A valine on a strand of the target, the ribosomal protein S18 acetylase RimI from Aquimarina, offers a hydrophobic foothold beside a run of acidic residues. The binder modelled against it is a nanobody of 116 residues. Every structure and outcome described here is computed, and none is measured.

Target sequence: MIDIRRATVQDTQSISQLGATTFDEAFGHLFIQRDDLNSYLTDTFAEEKIFRSLQKEKNVYWLATEDGVPVGYAKLQLDAPSEFIDSTKVCKLQKIYFLGSHVSKGIGSRLQQLVFEKAMEHNNHYLWLSALKENVGAVKFYERNDYEIVGEHPFTIGEQKFEFWVMGKKLV

Starting binder: EVQLVESGGGLVQAGGSLRLFCAASGFTFSKDIMAWLRQAPGKRREWVALISDRGIPMYADSVKDRFTISRDNAKNTVSLQMNSLKPEDTAIYFCARLDSDEGPLWGQGTQVTVSS

Folding the sequences together gives this model.
Amino acid sequence: MIDIRRATVQDTQSISQLGATTFDEAFGHLFIQRDDLNSYLTDTFAEEKIFRSLQKEKNVYWLATEDGVPVGYAKLQLDAPSEFIDSTKVCKLQKIYFLGSHVSKGIGSRLQQLVFEKAMEHNNHYLWLSALKENVGAVKFYERNDYEIVGEHPFTIGEQKFEFWVMGKKLV
Amino acid sequence: EVQLVESGGGLVQAGGSLRLFCAASGFTFSKDIMAWLRQAPGKRREWVALISDRGIPMYADSVKDRFTISRDNAKNTVSLQMNSLKPEDTAIYFCARLDSDEGPLWGQGTQVTVSS
Repeated sequence: MIDIRRATVQDTQSISQLGATTFDEAFGHLFIQRDDLNSYLTDTFAEEKIFRSLQKEKNVYWLATEDGVPVGYAKLQLDAPSEFIDSTKVCKLQKIYFLGSHVSKGIGSRLQQLVFEKAMEHNNHYLWLSALKENVGAVKFYERNDYEIVGEHPFTIGEQKFEFWVMGKKLV
Repeated sequence: EVQLVESGGGLVQAGGSLRLFCAASGFTFSKDIMAWLRQAPGKRREWVALISDRGIPMYADSVKDRFTISRDNAKNTVSLQMNSLKPEDTAIYFCARLDSDEGPLWGQGTQVTVSS
């Protein structure tokens, strides 16, 4: 049975490991230098960083479990403006990841609904995210969920430059 | 007749080591997420470790750095190396195949007992 709940600081190590593992599964094959990936994972998903992130009121996390086994997570940043969206009432869906093919089983849609409801509860008017351009499956998923491309930006990890779409969804 | 069969449990003194095995019967699990869970007397079942279909492991806080999960897709097995065992590791250990459509497939479990 898949359960989805709000995460707390008690979930720090699960989310730290999920973050590193799911990023590696989704994007690890794109790295020429494995050391660049490993450095990024170690720094970005360090337990101390995740612990601090979970304590911030503007950060909302969810944890997905299958019969108690952690299989996915999501992170929403409340009040996170984008240069590509003309509004100050904007939330950012910063992370949404699952192990293996769990996304294709409706878990992604369940999390999207919770994210949408939280953004509406917080009286925000837009939800936005960055999606890797090469991740055509994710881009199509977001388009089916009423996001549209509103801009783009690069992001550099180690010696590699990755290209992202900025995608936005009007909530009201 | 699809099943998972655990083996390798037993009695061991604190600080010792054991290696558990899980073998699939009636199917091949090379594309599945595999996990170990445990249930101590009077406690709820808790997850211990998982290994993704790409071979990336994850561990519960209580066993990280002491336990190692691995998979051998050619032999259709998953193993759990347990080092530096503590009395609180005493439990029935279950192997599971995770499947988001049908839920997990469970083995019958193998007993691990750690004496002080």

Numbering runs sequentially along each chain, without an antibody scheme. The valine is target V69, covered at the start by binder L37, W47, L50 and L98. The binder's CDR2 lies along a target helix bearing Q17, L18, T21, D24 and E25, while CDR3 reaches target E66, H102 and K105. Each round edits the best design so far, called the template.

## Round 1: P57->A

It would seem that P57->A leaves predicted affinity for the target lower. This CDR2 proline only grazes target T21, yet the alanine variant cannot be placed on the target with confidence. The ring may matter for shaping the backbone between binder I56 and M58, which both rest on the helix.

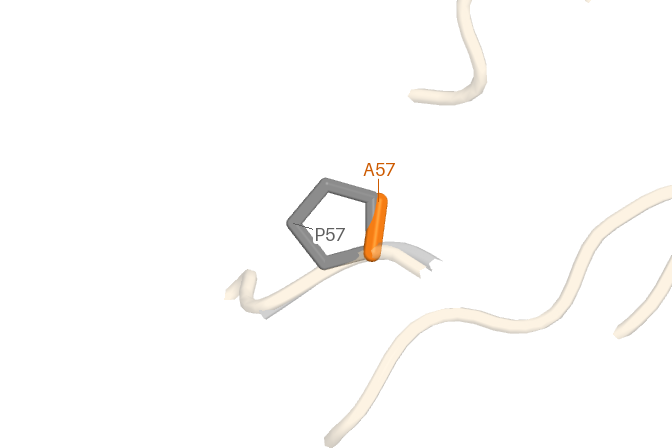
P57->A laid onto the earlier pose, with the old side chain gray and the new one orange; target residues, blue in close-ups, are too distant to be drawn. In every panel, a dashed line is a polar contact in that particular model; some don't hold up in repeat predictions, and the text doesn't count them.

## Round 2: P57->E

P57->E versus the template: far weaker predicted binding. The light touch on target T21 again gives way to an uncertain pose. Besides removing the ring, glutamate brings negative charge toward an acidic helix, which may explain the larger loss. Proline stays.

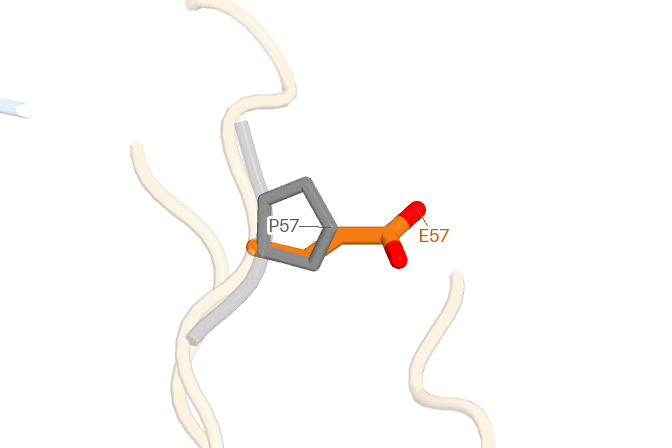
P57->E, with no target residue near enough to be drawn.

## Round 3: I56->D

Following I56->D, the complex is predicted to be much less stable. The CDR2 isoleucine lies against target T21 and D24, whereas the variant has no reliable pose. Aspartate probably gives up that packing while setting one carboxylate beside another, and the edit is dropped.

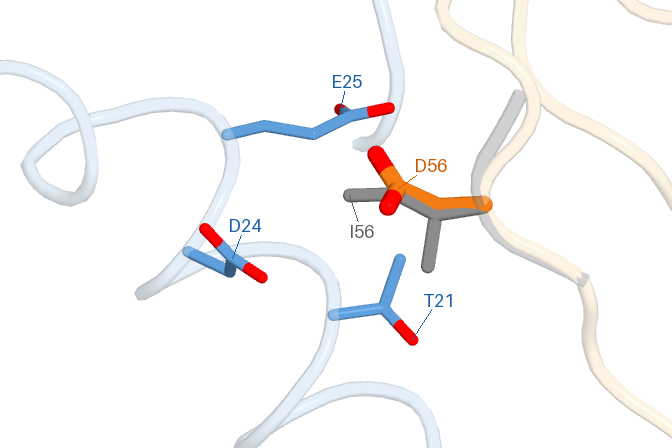
I56->D laid onto the earlier pose, with target T21, D24 and E25.

## Round 4: L50->F

L50->F, compared with the template, is predicted to reduce affinity sharply. This CDR2 leucine spans target V69 and L99, and with phenylalanine no trustworthy arrangement emerges. Both side chains are hydrophobic, so the likely difficulty is fitting a broad, rigid ring into the space. Leucine is retained.

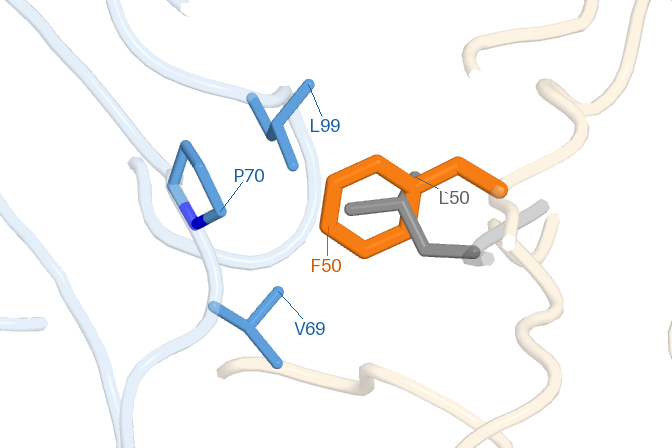
L50->F, with target V69, P70 and L99.

## Round 5: S100->A

The S100->A variant is predicted to engage the target more strongly than the template does, and it becomes the new template. Serine and alanine at this CDR3 position both sit against target H102 and K105, so the contacts do not explain the gain. One possibility is that alanine avoids the cost of stripping water from a hydroxyl with no partner on the target.

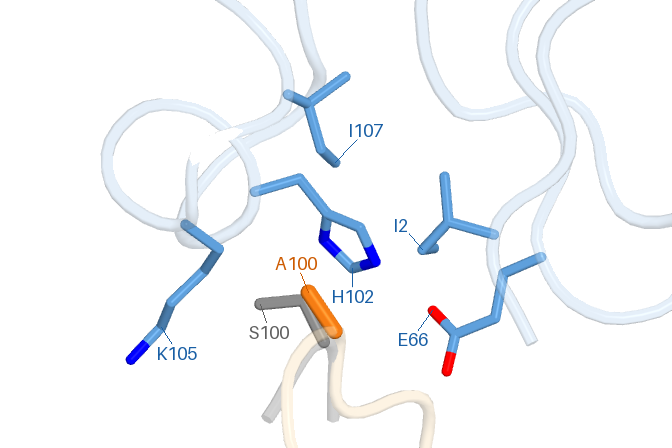
S100->A, with target I2, E66, H102, K105 and I107.

## Round 6: M58->D

It would seem that M58->D leaves computed affinity far lower. The CDR2 methionine nestles among target Q17, L18, T21 and L99, while the aspartate variant finds no dependable placement. A short, charged side chain is presumably ill suited to a space lined partly by leucines. The template stands.

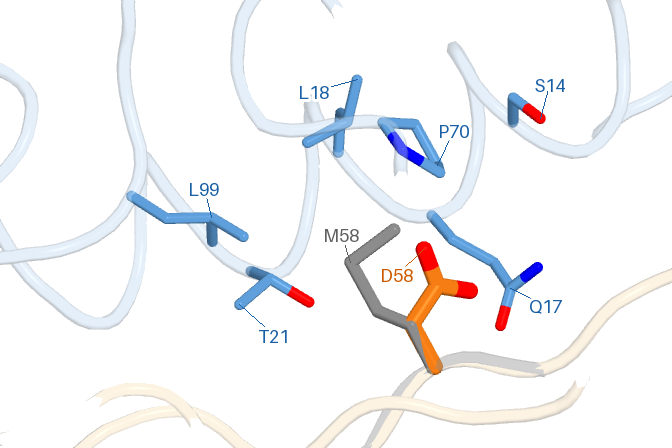
M58->D laid onto the earlier pose, with target residues including Q17, L18, T21 and L99.

## Round 7: P104->T

P104->T versus the template: stronger modelled binding. In CDR3, proline rests against target E66 and D67, and threonine forms hydrogen bonds to both. Proline has no hydrogen-bond donor, whereas threonine brings a hydroxyl and a backbone NH, a plausible advantage beside acidic residues.

Elsewhere, binder A35 now meets target V69 and binder W106 meets target D67, while binder M58 loses touch with target T21. The gain may therefore include a wider resettling of the interface. The edit is carried forward.

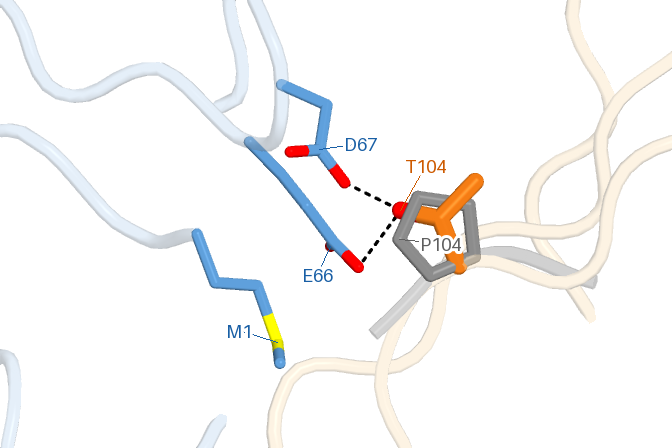
P104->T, with target M1, E66 and D67.

## Round 8: S52->T and D99->S

Following S52->T and D99->S, the complex is predicted to be more stable, and both edits enter the template. In CDR2, serine's hydrogen bond to target E25 is replaced by threonine's glancing contact with target T21, E25 and L99. In CDR3, position 99 keeps its backbone hydrogen bond to target E66. Removing a negative charge near that glutamate could help, as could threonine's extra methyl group, but the two contributions cannot be separated.

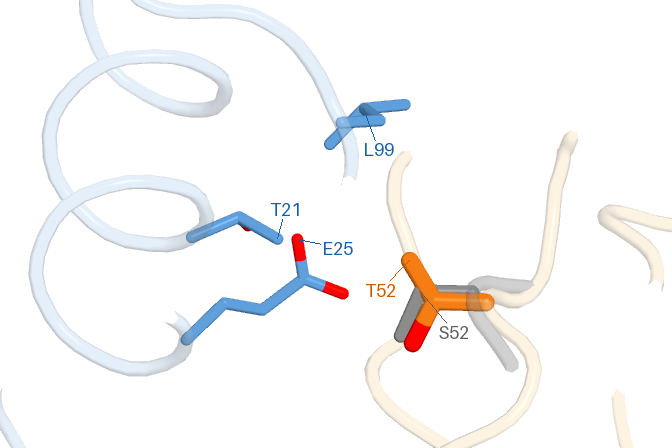
S52->T, with target T21, E25 and L99.

## Round 9: P57->I and D101->E

P57->I with D101->E, compared with the template, is predicted to reduce affinity. Isoleucine brushes target T21, where the proline by now has no lasting contact. In CDR3, aspartate lies against target K105, but the longer glutamate holds no consistent partner. Packing is also lost between binder L50 and target V69, and between binder R54 and target E25. The result agrees with the earlier losses on replacing P57, though either edit could be responsible. Neither is kept.

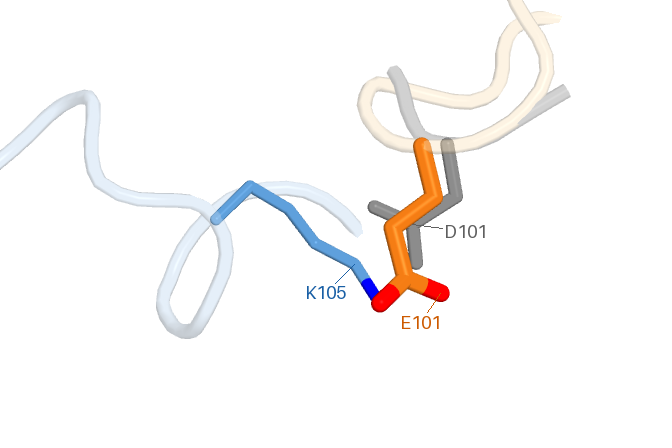
D101->E, with target K105.

## Round 10: S99->D and T104->P

The variant with S99->D and T104->P is expected to engage the target much less strongly than the template does. Both edits restore starting residues. The backbone bond from binder position 99 to target E66 survives, but position 104 trades its hydrogen bonds to target E66 and D67 for simple packing. Adding an acid while removing donors probably suits this acidic patch poorly, so S99 and T104 remain.

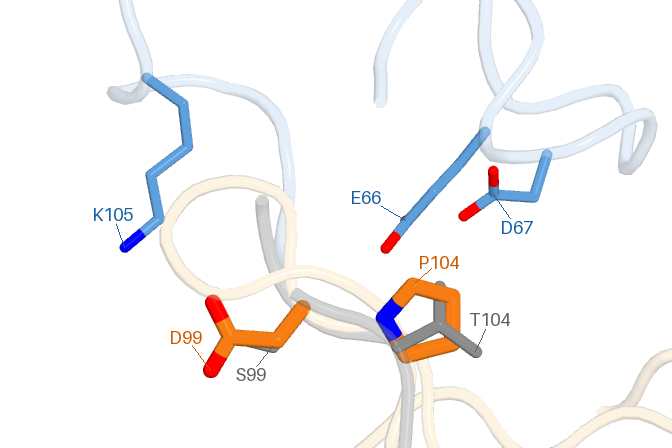
T104->P and S99->D, with target E66, D67 and K105.

## Round 11: M58->V

It would seem that M58->V leaves predicted affinity lower. In the current template, methionine touches target Q17, L18, T21 and L99, of which valine reaches only Q17. CDR3 also shifts: binder S99 and T104 lose their hydrogen bonds to target E66, and binder S99 and E102 gain backbone bonds to target K105. Hydrophobic character apparently needs to come with reach at this position, and methionine stays.

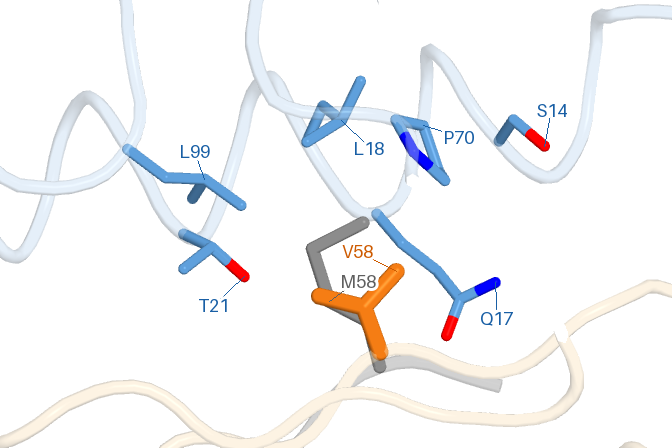
M58->V, with target residues including Q17, L18, T21 and L99.

## Round 12: D53->P

D53->P versus the template: about equivalent in predicted binding. The CDR2 aspartate sits near the like charge of target E25, which proline merely skims. Relief of that repulsion may be offset by the accompanying loss of packing between binder R54 and target E25, or the repulsion may cost little to begin with. The template is unchanged.

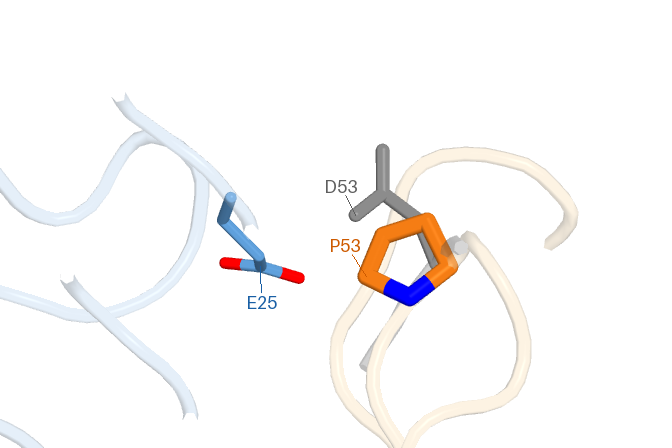
D53->P, with target E25.

## Round 13: I33->V and I56->R

Following I33->V and I56->R, the modelled complex is less stable. In CDR1, valine keeps isoleucine's contact with target L99 but loses target S101. At position 56, isoleucine's packing against target T21 and D24 gives way to an arginine that lies along target A20 and T21, hydrogen-bonds to T21 and forms a salt bridge with D24. It also approaches the positive charge of target R34, which may undercut those gains. Meanwhile, the backbone bond of binder S99 moves from target E66 to K105. The pair is set aside.

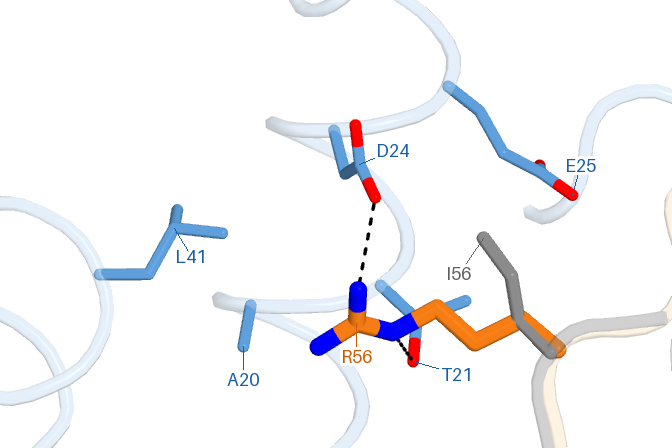
I56->R, with target A20, T21, D24, E25 and L41.

## Round 14: I33->V

I33->V alone, compared with the template, is predicted to roughly preserve affinity. The smaller side chain still meets target L99 and exchanges target S101 for H102. This tolerance suggests that the previous loss came from the arginine, or from its combination with valine. The template keeps I33.

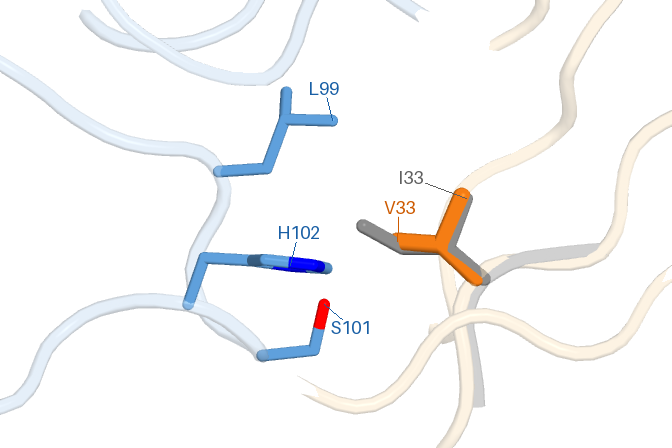
I33->V, with target L99, S101 and H102.

## Round 15: T52->H

The T52->H variant is predicted to engage the target far less strongly than the template does. Threonine only skirts target T21, E25 and L99, whereas histidine presses against E25 and hydrogen-bonds to it. However, binder S99 and T104 lose their bonds to target E66, as binder S99 and E102 make backbone bonds to target K105. The bulky ring may gain its local contact by displacing the binder elsewhere. Threonine stays.

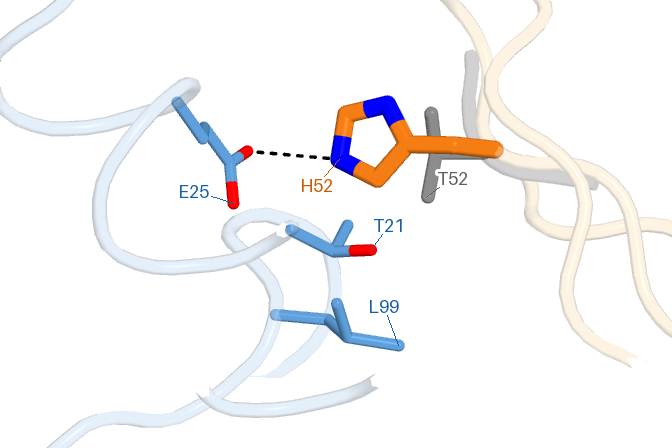
T52->H, with target T21, E25 and L99.

## Round 16: T104->G

It would seem that T104->G leaves computed affinity lower. The hydrogen bonds to target E66 and D67 disappear, leaving a faint contact with E66. Glycine still has a backbone NH, so threonine's advantage probably involves its side chain, through hydrogen bonding or by restraining the loop. T104 is retained.

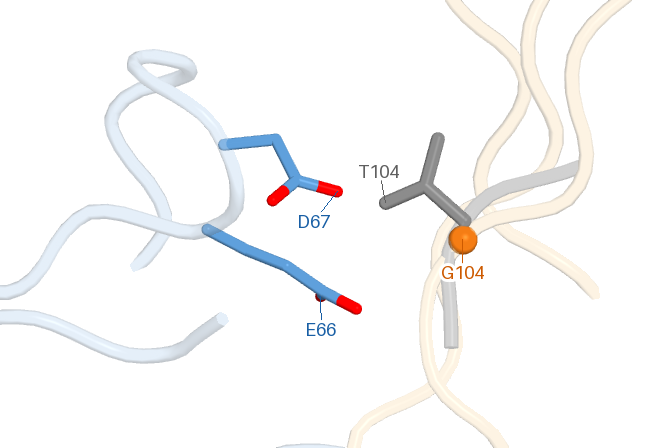
T104->G, with target E66 and D67.

## Round 17: I56->R and E102->K

I56->R with E102->K versus the template: about equivalent in predicted affinity. Arginine keeps isoleucine's contact with target T21 and makes a salt bridge to target D24, again near target R34. Binder T52 settles against target L99. Neither glutamate nor lysine at CDR3 position 102 has a persistent partner. Lysine might offset a cost of arginine through long-range attraction to the acidic surface, but it is not tested alone. Neither edit is adopted.

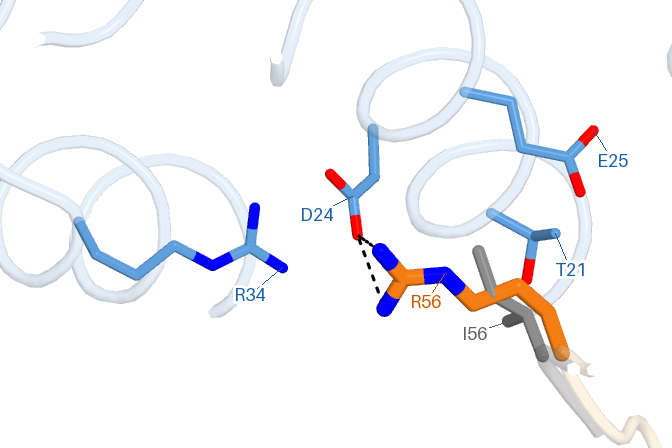
I56->R, with target T21, D24, E25 and R34.

## Round 18: M58->K and Y59->H

Following M58->K and Y59->H, the complex is predicted to be far less stable. In the template, methionine contacts target Q17, L18, T21 and L99, and the adjacent tyrosine makes a backbone hydrogen bond to Q17. The variant has no convincing pose and is discarded. A charge beside the target leucines is a likely liability, as with aspartate earlier, although histidine may share the blame.

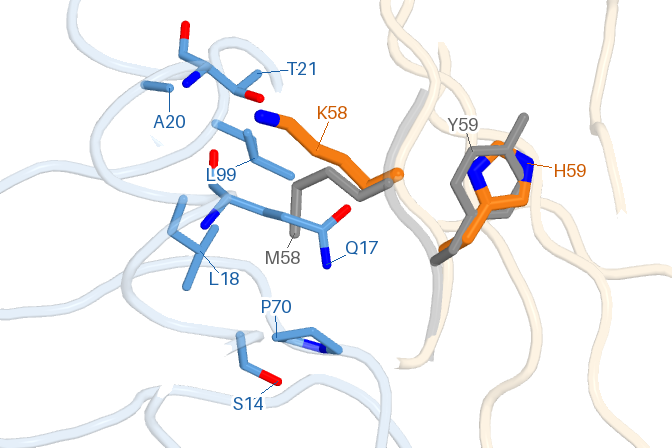
M58->K and Y59->H laid onto the earlier pose, with target residues including Q17, L18, T21 and L99.

## The resulting design

The best design overall is the template from round 8, carrying S52->T, D99->S, S100->A and P104->T. It is predicted to bind far better than the starting nanobody, and its interface is modelled with confidence.

Final binder: EVQLVESGGGLVQAGGSLRLFCAASGFTFSKDIMAWLRQAPGKRREWVALITDRGIPMYADSVKDRFTISRDNAKNTVSLQMNSLKPEDTAIYFCARLSADEGTLWGQGTQVTVSS

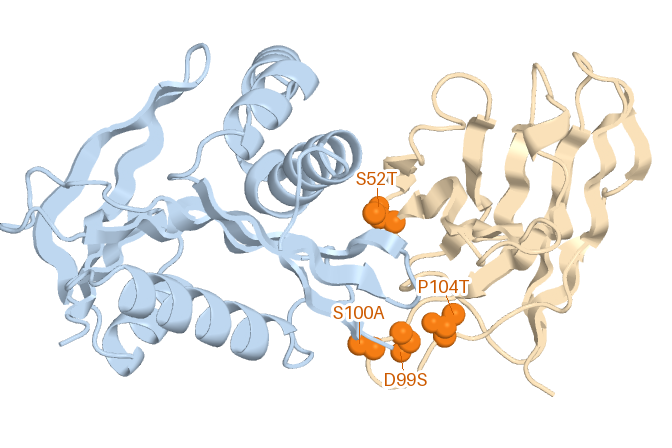
The whole final complex, with the target pale blue, the binder pale orange and side chains that differ from the start as orange spheres.

The predictions favor a binder that covers target V69 and L99 with fitted hydrophobic side chains, supplied here by binder I33, L37, W47, L50, M58 and L98. Position 58 does best with long, uncharged methionine, and position 50 with leucine over phenylalanine, while position 33 tolerates valine. Along the target helix, they favor a small residue at binder position 52, isoleucine at 56 and proline at 57. In CDR3, they favor alanine at 100 and threonine at 104 to hydrogen-bond with target E66 and D67, possibly helped by a neutral residue at 99.

The changes to avoid, on the same computed evidence, are acids at binder positions 56 to 58, bulky rings at 50 and 52, and loss of the hydroxyl-bearing side chain at 104. A new hydrogen bond or salt bridge to the helix does not assure higher predicted affinity, particularly when CDR3 loses bonds to target E66 in exchange.